The target is the flagellar export chaperone FliS from the Terrabacteria group.

Target sequence: MNPYLKQYRQTQIDTAPKEQILLMLYDGAVRFLNQAKAGFAEKNIEKIHNNIVKVQNIITEFESTLDMKTGGEFAQNLFALYEYINNQLLLANIKKREECLDEALKHMTELRDTWRQAVKQFKAAGHSLDENDMDHYNSRVSTSEPDDEDNEDDDKMGEYI

Starting minibinder sequence: SAREIVIKIIATVLAGASEDPEARRELERLMEELRREMERTGDPEDKKYASLAGSALSEFGFN

Nothing here was measured in an experiment: all structures and binding effects are computational predictions.

Problem 1. Would Arg35Lys in the binder be a predicted gain or loss for binding to the target?

Solution. Neither one. Position 35 lies in the binder's second helix, where neither arginine nor lysine keeps up any contact with FliS. Exchanging positively charged side chains away from the interface probably changes little, and the starting design remains the parent sequence, the best design so far.

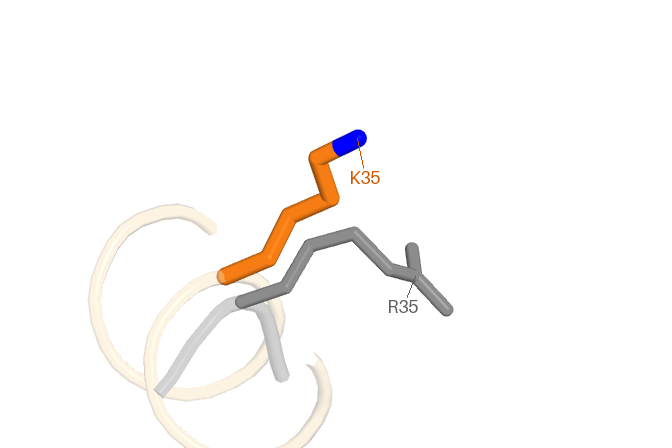
Arg35Lys, with the old side chain in gray and the new one in orange; target residues, blue in these close-ups, are too distant to appear here. Each close-up shows one of several predicted models, with close polar atoms joined by dashes; the description keeps to bonds found in a majority of the models.

Problem 2. Does Arg3Lys compromise predicted binding relative to the parent sequence?

Solution. Yes, it does. Arg3, in the binder's first helix, rests against the target's Thr114 and hydrogen-bonds to both Thr114 and Gln117. Lysine only grazes Thr114, and the binder shifts its position. Since the charge is preserved, what is missed is probably arginine's reach and its broad, hydrogen-bonding guanidinium group. Arg3 stays.

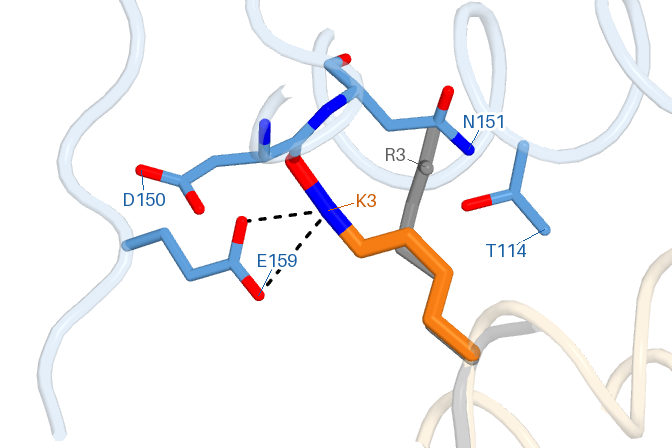
Arg3Lys, with the old binder laid onto the new pose and target residues Thr114, Asp150, Asn151 and Glu159 drawn.

Problem 3. After Leu52Tyr, is the binder predicted to attach to the target better than before?

Solution. Yes, it attaches better in the model. Leu52, in the third helix, lies against the target's Leu111, Thr114 and Trp115. Tyrosine keeps Leu111 and Thr114, gives up Trp115, and reaches Leu81 and Glu110. Elsewhere, binder Leu14 picks up Trp115, while binder Lys48 loses its hydrogen bond to the target's His107.

An aromatic ring with a polar tip plausibly suits this patch, where leucines border an acidic side chain. Leu52Tyr enters the parent sequence.

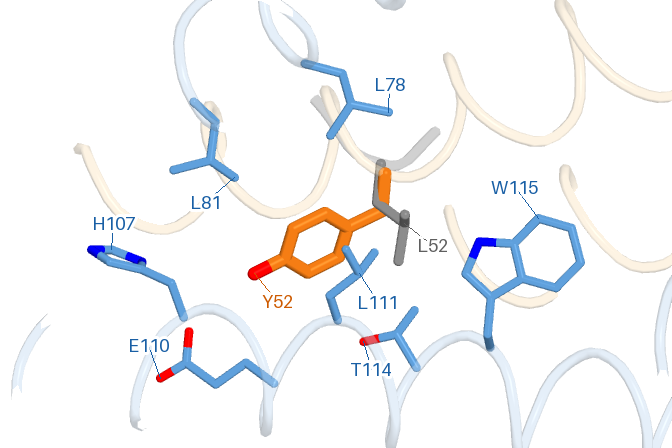
Leu52Tyr among target residues Leu78, Leu81, His107, Glu110, Leu111, Thr114 and Trp115.

Problem 4. Would Lys48Asn be a gain or a loss for predicted binding?

Solution. Neither; the two designs come out about level. Lys48, in the third helix, leans on the target's His107 and forms a salt bridge with Glu110. The shorter, neutral asparagine loses that bridge and only brushes Leu81 and His107. The bridge seems to be worth little, perhaps because water competes for both charges. The parent sequence keeps Lys48.

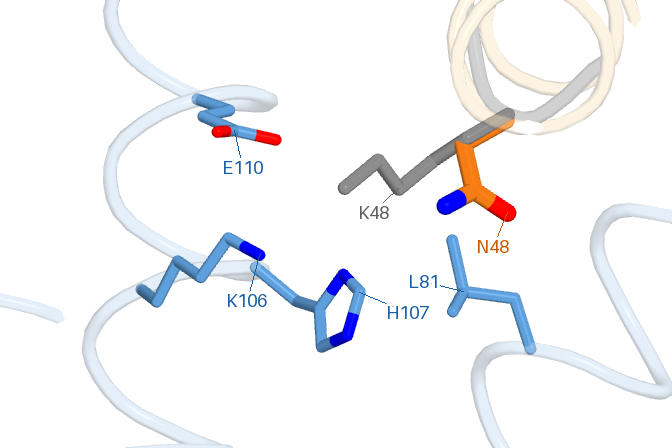
Lys48Asn beside target residues Leu81, Lys106, His107 and Glu110.

Problem 5. Is Asn63Gln expected to compromise binding relative to the parent sequence?

Solution. No, it roughly matches it. Asn63, in the loop that ends the binder, just skims the target's Thr70. Glutamine, longer by a methylene group, settles against that threonine, and binder Tyr52 gains a hydrogen bond to the target's Glu110. These additions bring no clear benefit, possibly because a chain end is too mobile to anchor much. The substitution is not adopted in this round.

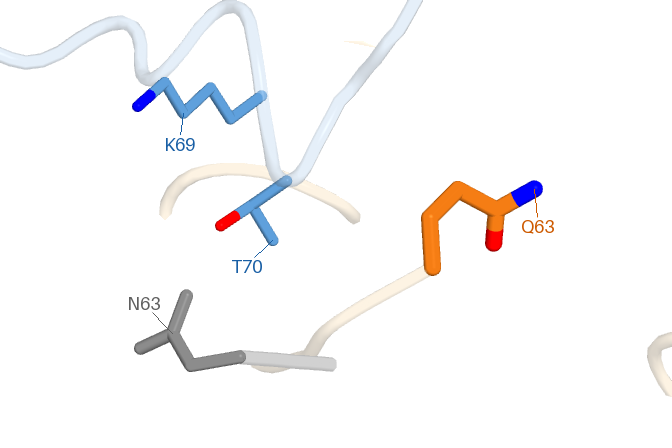
Asn63Gln near target residues Lys69 and Thr70, with the old binder laid onto the new pose.

Problem 6. Could you say whether, after Glu22Asn, the modelled binder attaches better than before?

Solution. Yes, better attachment is predicted. Yet position 22, in the second helix, has no lasting contact with FliS as either residue. The changes are elsewhere: binder Ser18 meets the target's Phe122, Tyr52 hydrogen-bonds to the target's Glu110, and Leu14 leaves the target's Trp115.

The same Tyr52 bond appeared in round 5 without benefit, so the contacts do not readily explain this result. Removing a negative charge may help indirectly against a target that is acidic overall. Glu22Asn is carried forward.

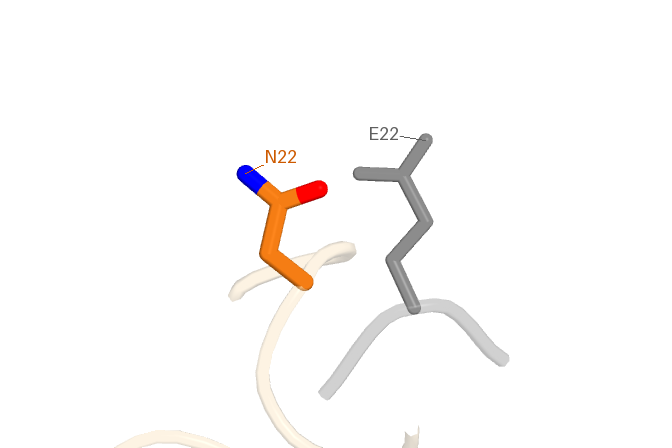
Glu22Asn, with no target residue near enough to be drawn.

Problem 7. Would Ala56Val be a predicted gain or loss for binding?

Solution. A large loss. Ala56, in the third helix, sits against the target's Trp115, and valine does too, while binder Glu59 loses a hydrogen bond to the target's Thr65. Valine branches right next to the backbone and is less comfortable in a helix than alanine. The likely reading is that the tryptophan ring leaves room for little more than a methyl group. Ala56 is retained.

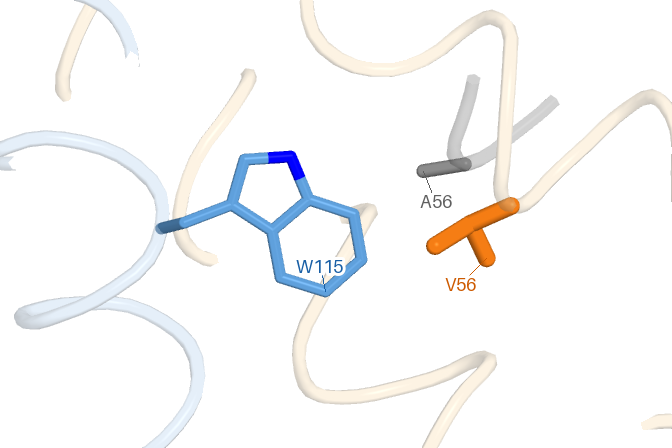
Ala56Val against the target's Trp115.

Problem 8. Does Ser18Met compromise computed binding relative to the parent sequence?

Solution. Yes, it compromises it. Ser18, at the end of the first helix, touches the target's Phe122. Methionine touches the same ring and finds no new partner, although binder Ile7 gains contact with the target's Thr114. The contacts do not show why this is worse; a long, flexible side chain may cost more to accommodate here than it returns. The parent sequence is unchanged.

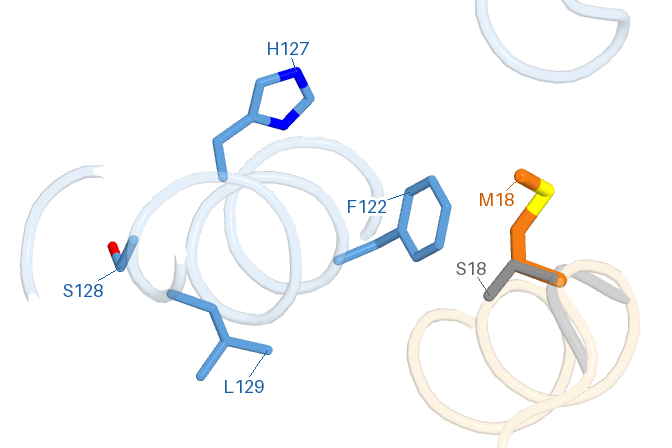
Ser18Met with target residues Phe122, His127, Ser128 and Leu129.

Problem 9. After Ser18Ala/Ala53Leu/Ser55Thr/Asn63Gln, is the binder predicted to attach better than before?

Solution. Yes, the prediction improves. Ala18 keeps serine's contact with the target's Phe122. In the third helix, Leu53 lies firmly against the target's Phe74, which alanine hardly reached. Ser55 made only glancing contact with the target's Leu22, Tyr26, Leu66, Leu78 and Trp115, whereas Thr55 sits properly against Trp115. Gln63 loses asparagine's faint touch on the target's Thr70.

Around them, binder Ala11, Glu59 and Phe60 gain contact with the target's Ala118, Thr65 and Leu22, respectively. Glu59 loses its hydrogen bond to Thr65, and binder Leu34 leaves Phe74.

Added nonpolar surface against the aromatic rings is a plausible explanation, but no single substitution can be credited. Only Asn63Gln has been tried alone, and it made little difference to an earlier parent sequence. All four are carried forward.

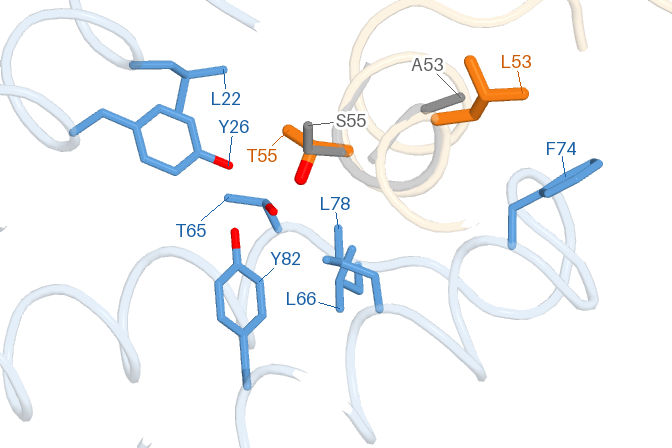
Ser55Thr and Ala53Leu with target residues Leu22, Tyr26, Thr65, Leu66, Phe74, Leu78 and Tyr82.

Problem 10. Would Gly54Asn be a gain or a loss for modelled binding?

Solution. A loss, and a large one. Gly54, in the third helix, lightly approaches the target's Leu66, Phe74, Ala75 and Leu78. Asparagine presses against Phe74, Ala75 and Leu78. Binder Glu59 gains a backbone hydrogen bond with the target's Lys18 and Phe60 reaches the target's Leu129, but Ser58 loses its packing against the target's Leu66 and Asp67, and Tyr49 leaves the target's Glu110.

The amide probably wedges a polar group into a tight, nonpolar space, where glycine lets the helix lie close. New contacts need not mean a better fit. Gly54 stays.

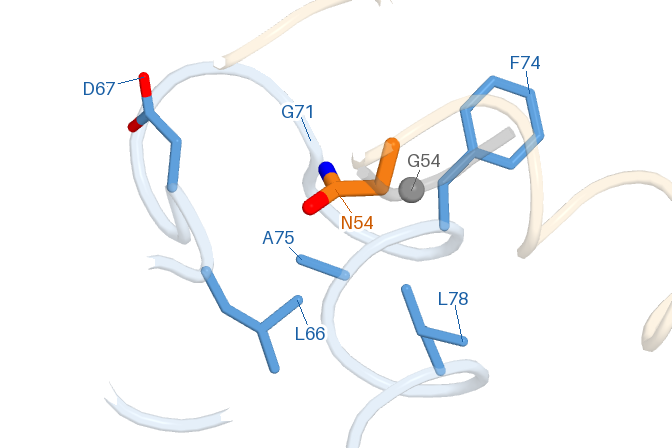
Gly54Asn facing target residues Leu66, Asp67, Gly71, Phe74, Ala75 and Leu78.

Problem 11. Is Arg3Leu/Ala15Val/Ser58Arg/Phe60Trp expected to compromise binding relative to the parent sequence?

Solution. Yes, severely. The variant cannot be placed reliably on FliS, so its contacts are unknown. In the parent's first helix, Arg3 hydrogen-bonds to the target's Thr114, and Ala15 grazes the target's Phe122 and His127. In the third helix, Ser58 nestles against the target's Leu66 and Asp67, hydrogen-bonding to the latter's backbone, while Phe60 lies against the target's Lys18, Glu19, Leu22 and Trp115.

Leucine cannot make Arg3's hydrogen bond, and the other substitutions all add bulk. Any of these could be responsible, and none is kept.

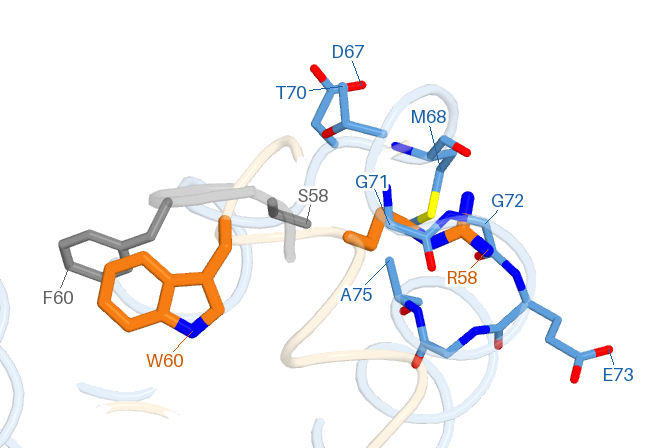
Phe60Trp and Ser58Arg, with the variant laid onto the earlier design's pose and target residues including Asp67, Thr70, Gly71 and Phe74 drawn.

Problem 12. Could you say whether, after Ile10Leu, the binder is predicted to attach better?

Solution. No, it is predicted to attach less well. Either isomer at this first-helix position contacts the target's Trp115 and Ala118, and binder Leu14 even regains Trp115. The contacts therefore leave the drop unexplained, though isoleucine's branching may fit the space more closely. Ile10 remains.

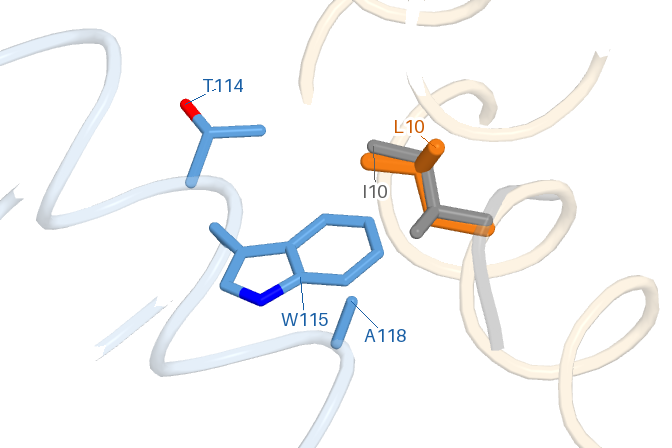
Ile10Leu next to target residues Thr114, Trp115 and Ala118.

Problem 13. Would Leu14Tyr be a predicted gain or loss for binding?

Solution. A loss. Leu14, in the first helix, fits among the target's Glu19, Val119 and Phe122. Tyrosine keeps Glu19 and Phe122 but trades Val119 for Trp115. Binder Arg3 gains a hydrogen bond to the target's Gln117, and Ser58 a backbone one with the target's Thr70. However, binder Ala11 leaves the target's Ala118, Ala56 leaves Trp115, and Tyr52 loses its bond to the target's Glu110.

These scattered changes suggest that the larger ring disturbs the seating of both contacting helices. The parent sequence keeps Leu14.

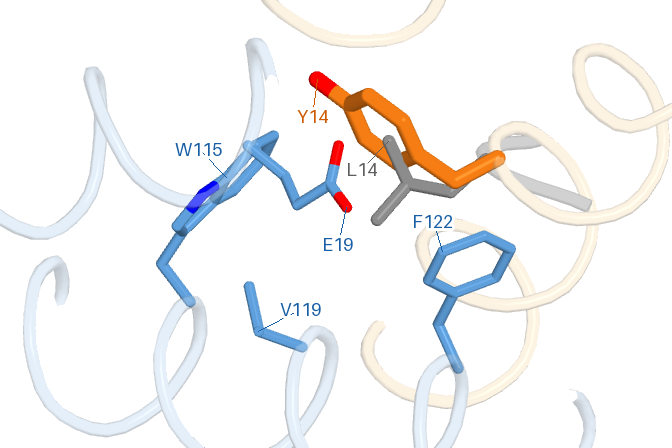
Leu14Tyr among target residues Glu19, Trp115, Val119 and Phe122.

Problem 14. Does Arg3His compromise predicted binding relative to the parent sequence?

Solution. Yes, greatly. Arginine hydrogen-bonds to the target's Thr114, whereas the histidine variant has no trustworthy bound arrangement from which to read contacts. Histidine is shorter and mostly uncharged. Together with the lysine result, this suggests that the site needs arginine's combination of length and hydrogen-bonding geometry. It also makes Arg3Leu a plausible, though unproven, contributor to the round 11 result. Arg3 stays.

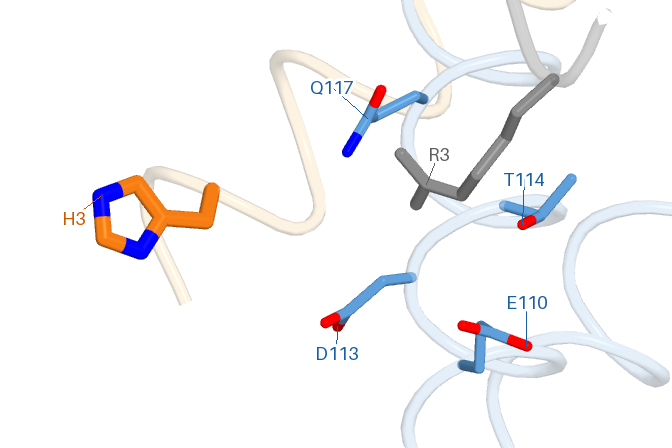
Arg3His, with the variant laid onto the earlier design's pose, near target residues Glu110, Asp113, Thr114 and Gln117.

Problem 15. After Ala11Ser, does the modelled binder attach better than before?

Solution. No, it is predicted to attach about as before. Ala11, in the first helix, touches the target's Ala118, Gln121 and Phe122. Serine gives up Gln121 but adds a hydrogen bond to the Phe122 backbone, while binder Tyr49 slips off the target's Glu110. The new bond may simply repay the cost of taking a hydroxyl out of water. Ala11 is retained.

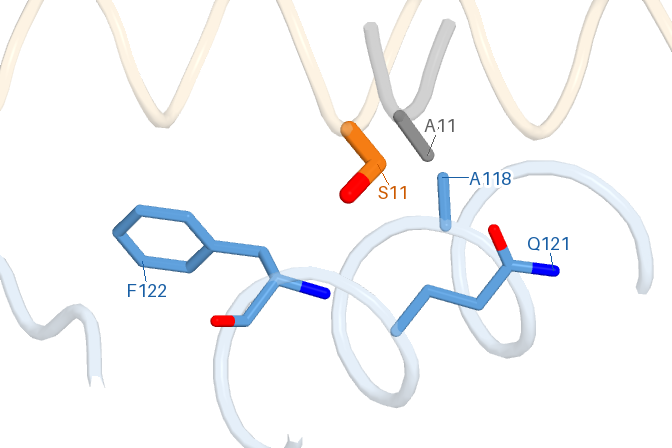
Ala11Ser beside target residues Ala118, Gln121 and Phe122.

Problem 16. Would Tyr49Ile be a gain or a loss for computed binding?

Solution. Neither one. Tyr49, in the third helix, rests on the target's Glu110. Isoleucine makes no persistent contact with FliS, but neighboring binder Lys48 settles against the target's Leu81 and His107. Either this compensates or the tyrosine contact contributes little. The parent sequence stays as it is.

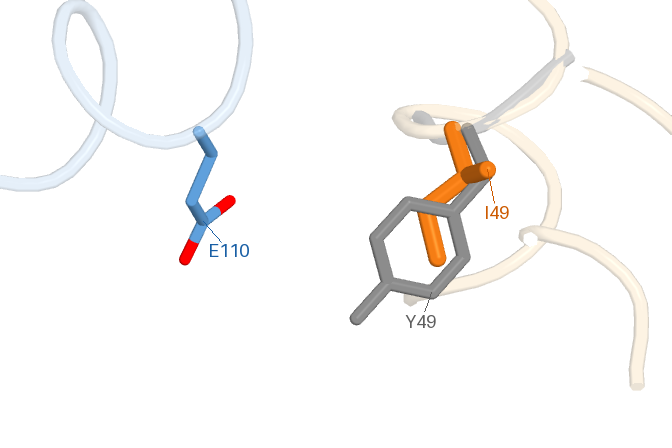
Tyr49Ile near the target's Glu110.

Problem 17. Is Leu53His expected to compromise binding relative to the parent sequence?

Solution. Yes, by a wide margin. Both side chains contact the target's Phe74, but with histidine, binder Leu57 loses that ring and Tyr49 leaves the target's Glu110. Binder Glu59 gains contact and a backbone hydrogen bond with the target's Lys18, plus a hydrogen bond to the target's Thr65, evidently without making up the difference.

Alanine was workable here and leucine belongs to an improved design, so the polar imidazole probably disrupts the nonpolar cluster around Phe74. Leu53 stays.

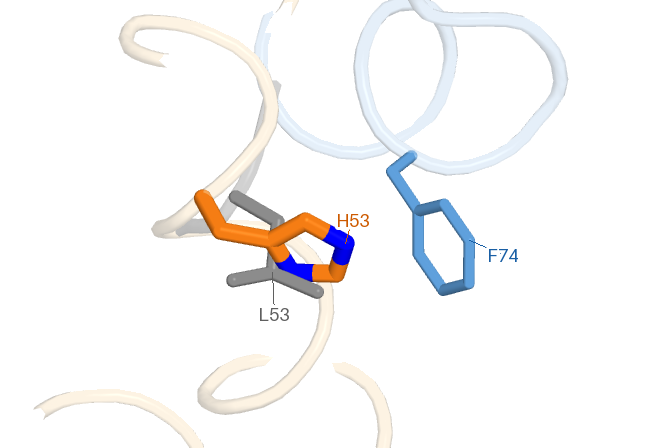
Leu53His against the target's Phe74.

The best design overall is the one from round 9, carrying Ser18Ala/Glu22Asn/Leu52Tyr/Ala53Leu/Ser55Thr/Asn63Gln. It is predicted to bind far better than the starting design, and its interface is modelled with confidence.

Final sequence: SAREIVIKIIATVLAGAAEDPNARRELERLMEELRREMERTGDPEDKKYASYLGTALSEFGFQ

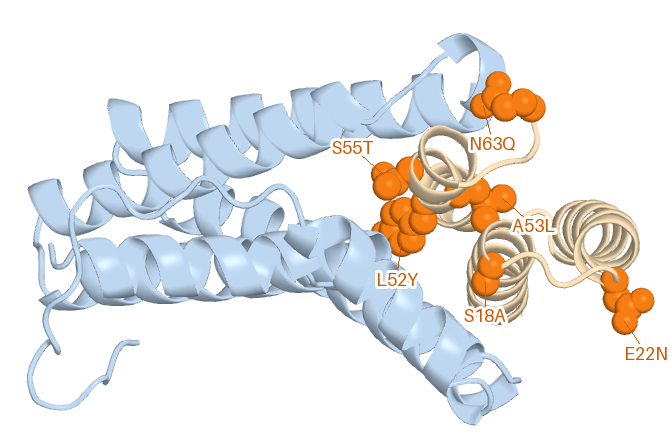
The whole final complex, with the target in pale blue, the binder in pale orange and side chains that differ from the start as orange spheres.

The predictions favor a binder whose first and third helices fit closely around the target's Phe74, Trp115 and Phe122. Along the first helix, they favor arginine at position 3 to hydrogen-bond to the target's Thr114, isoleucine at 10 against Trp115 and Ala118, and leucine at 14 against Val119 and Phe122. Small residues at 11 and 18 suit the contact with Phe122.

Along the third helix, they favor tyrosine at 52, spanning the target's Leu81, Glu110, Leu111 and Thr114, and a nonpolar residue at 53, joining binder Met31, Ala50 and Leu57 around Phe74. Glycine at 54 and alanine at 56 appear to allow a close approach. Binder Thr55 and Phe60 also cover Trp115, Ser58 bonds to the target's Asp67 backbone, and Glu59 pairs with the target's Lys18, though none of these was varied alone. Binder positions 35, 48, 49 and 63 tolerate the replacements tried, and asparagine is preferred to glutamate at 22 for unclear reasons.

The predictions argue against replacing Arg3, reshaping Ile10, adding bulk at 14, 18, 54 or 56, and placing polar side chains at 53 or 54 against Phe74.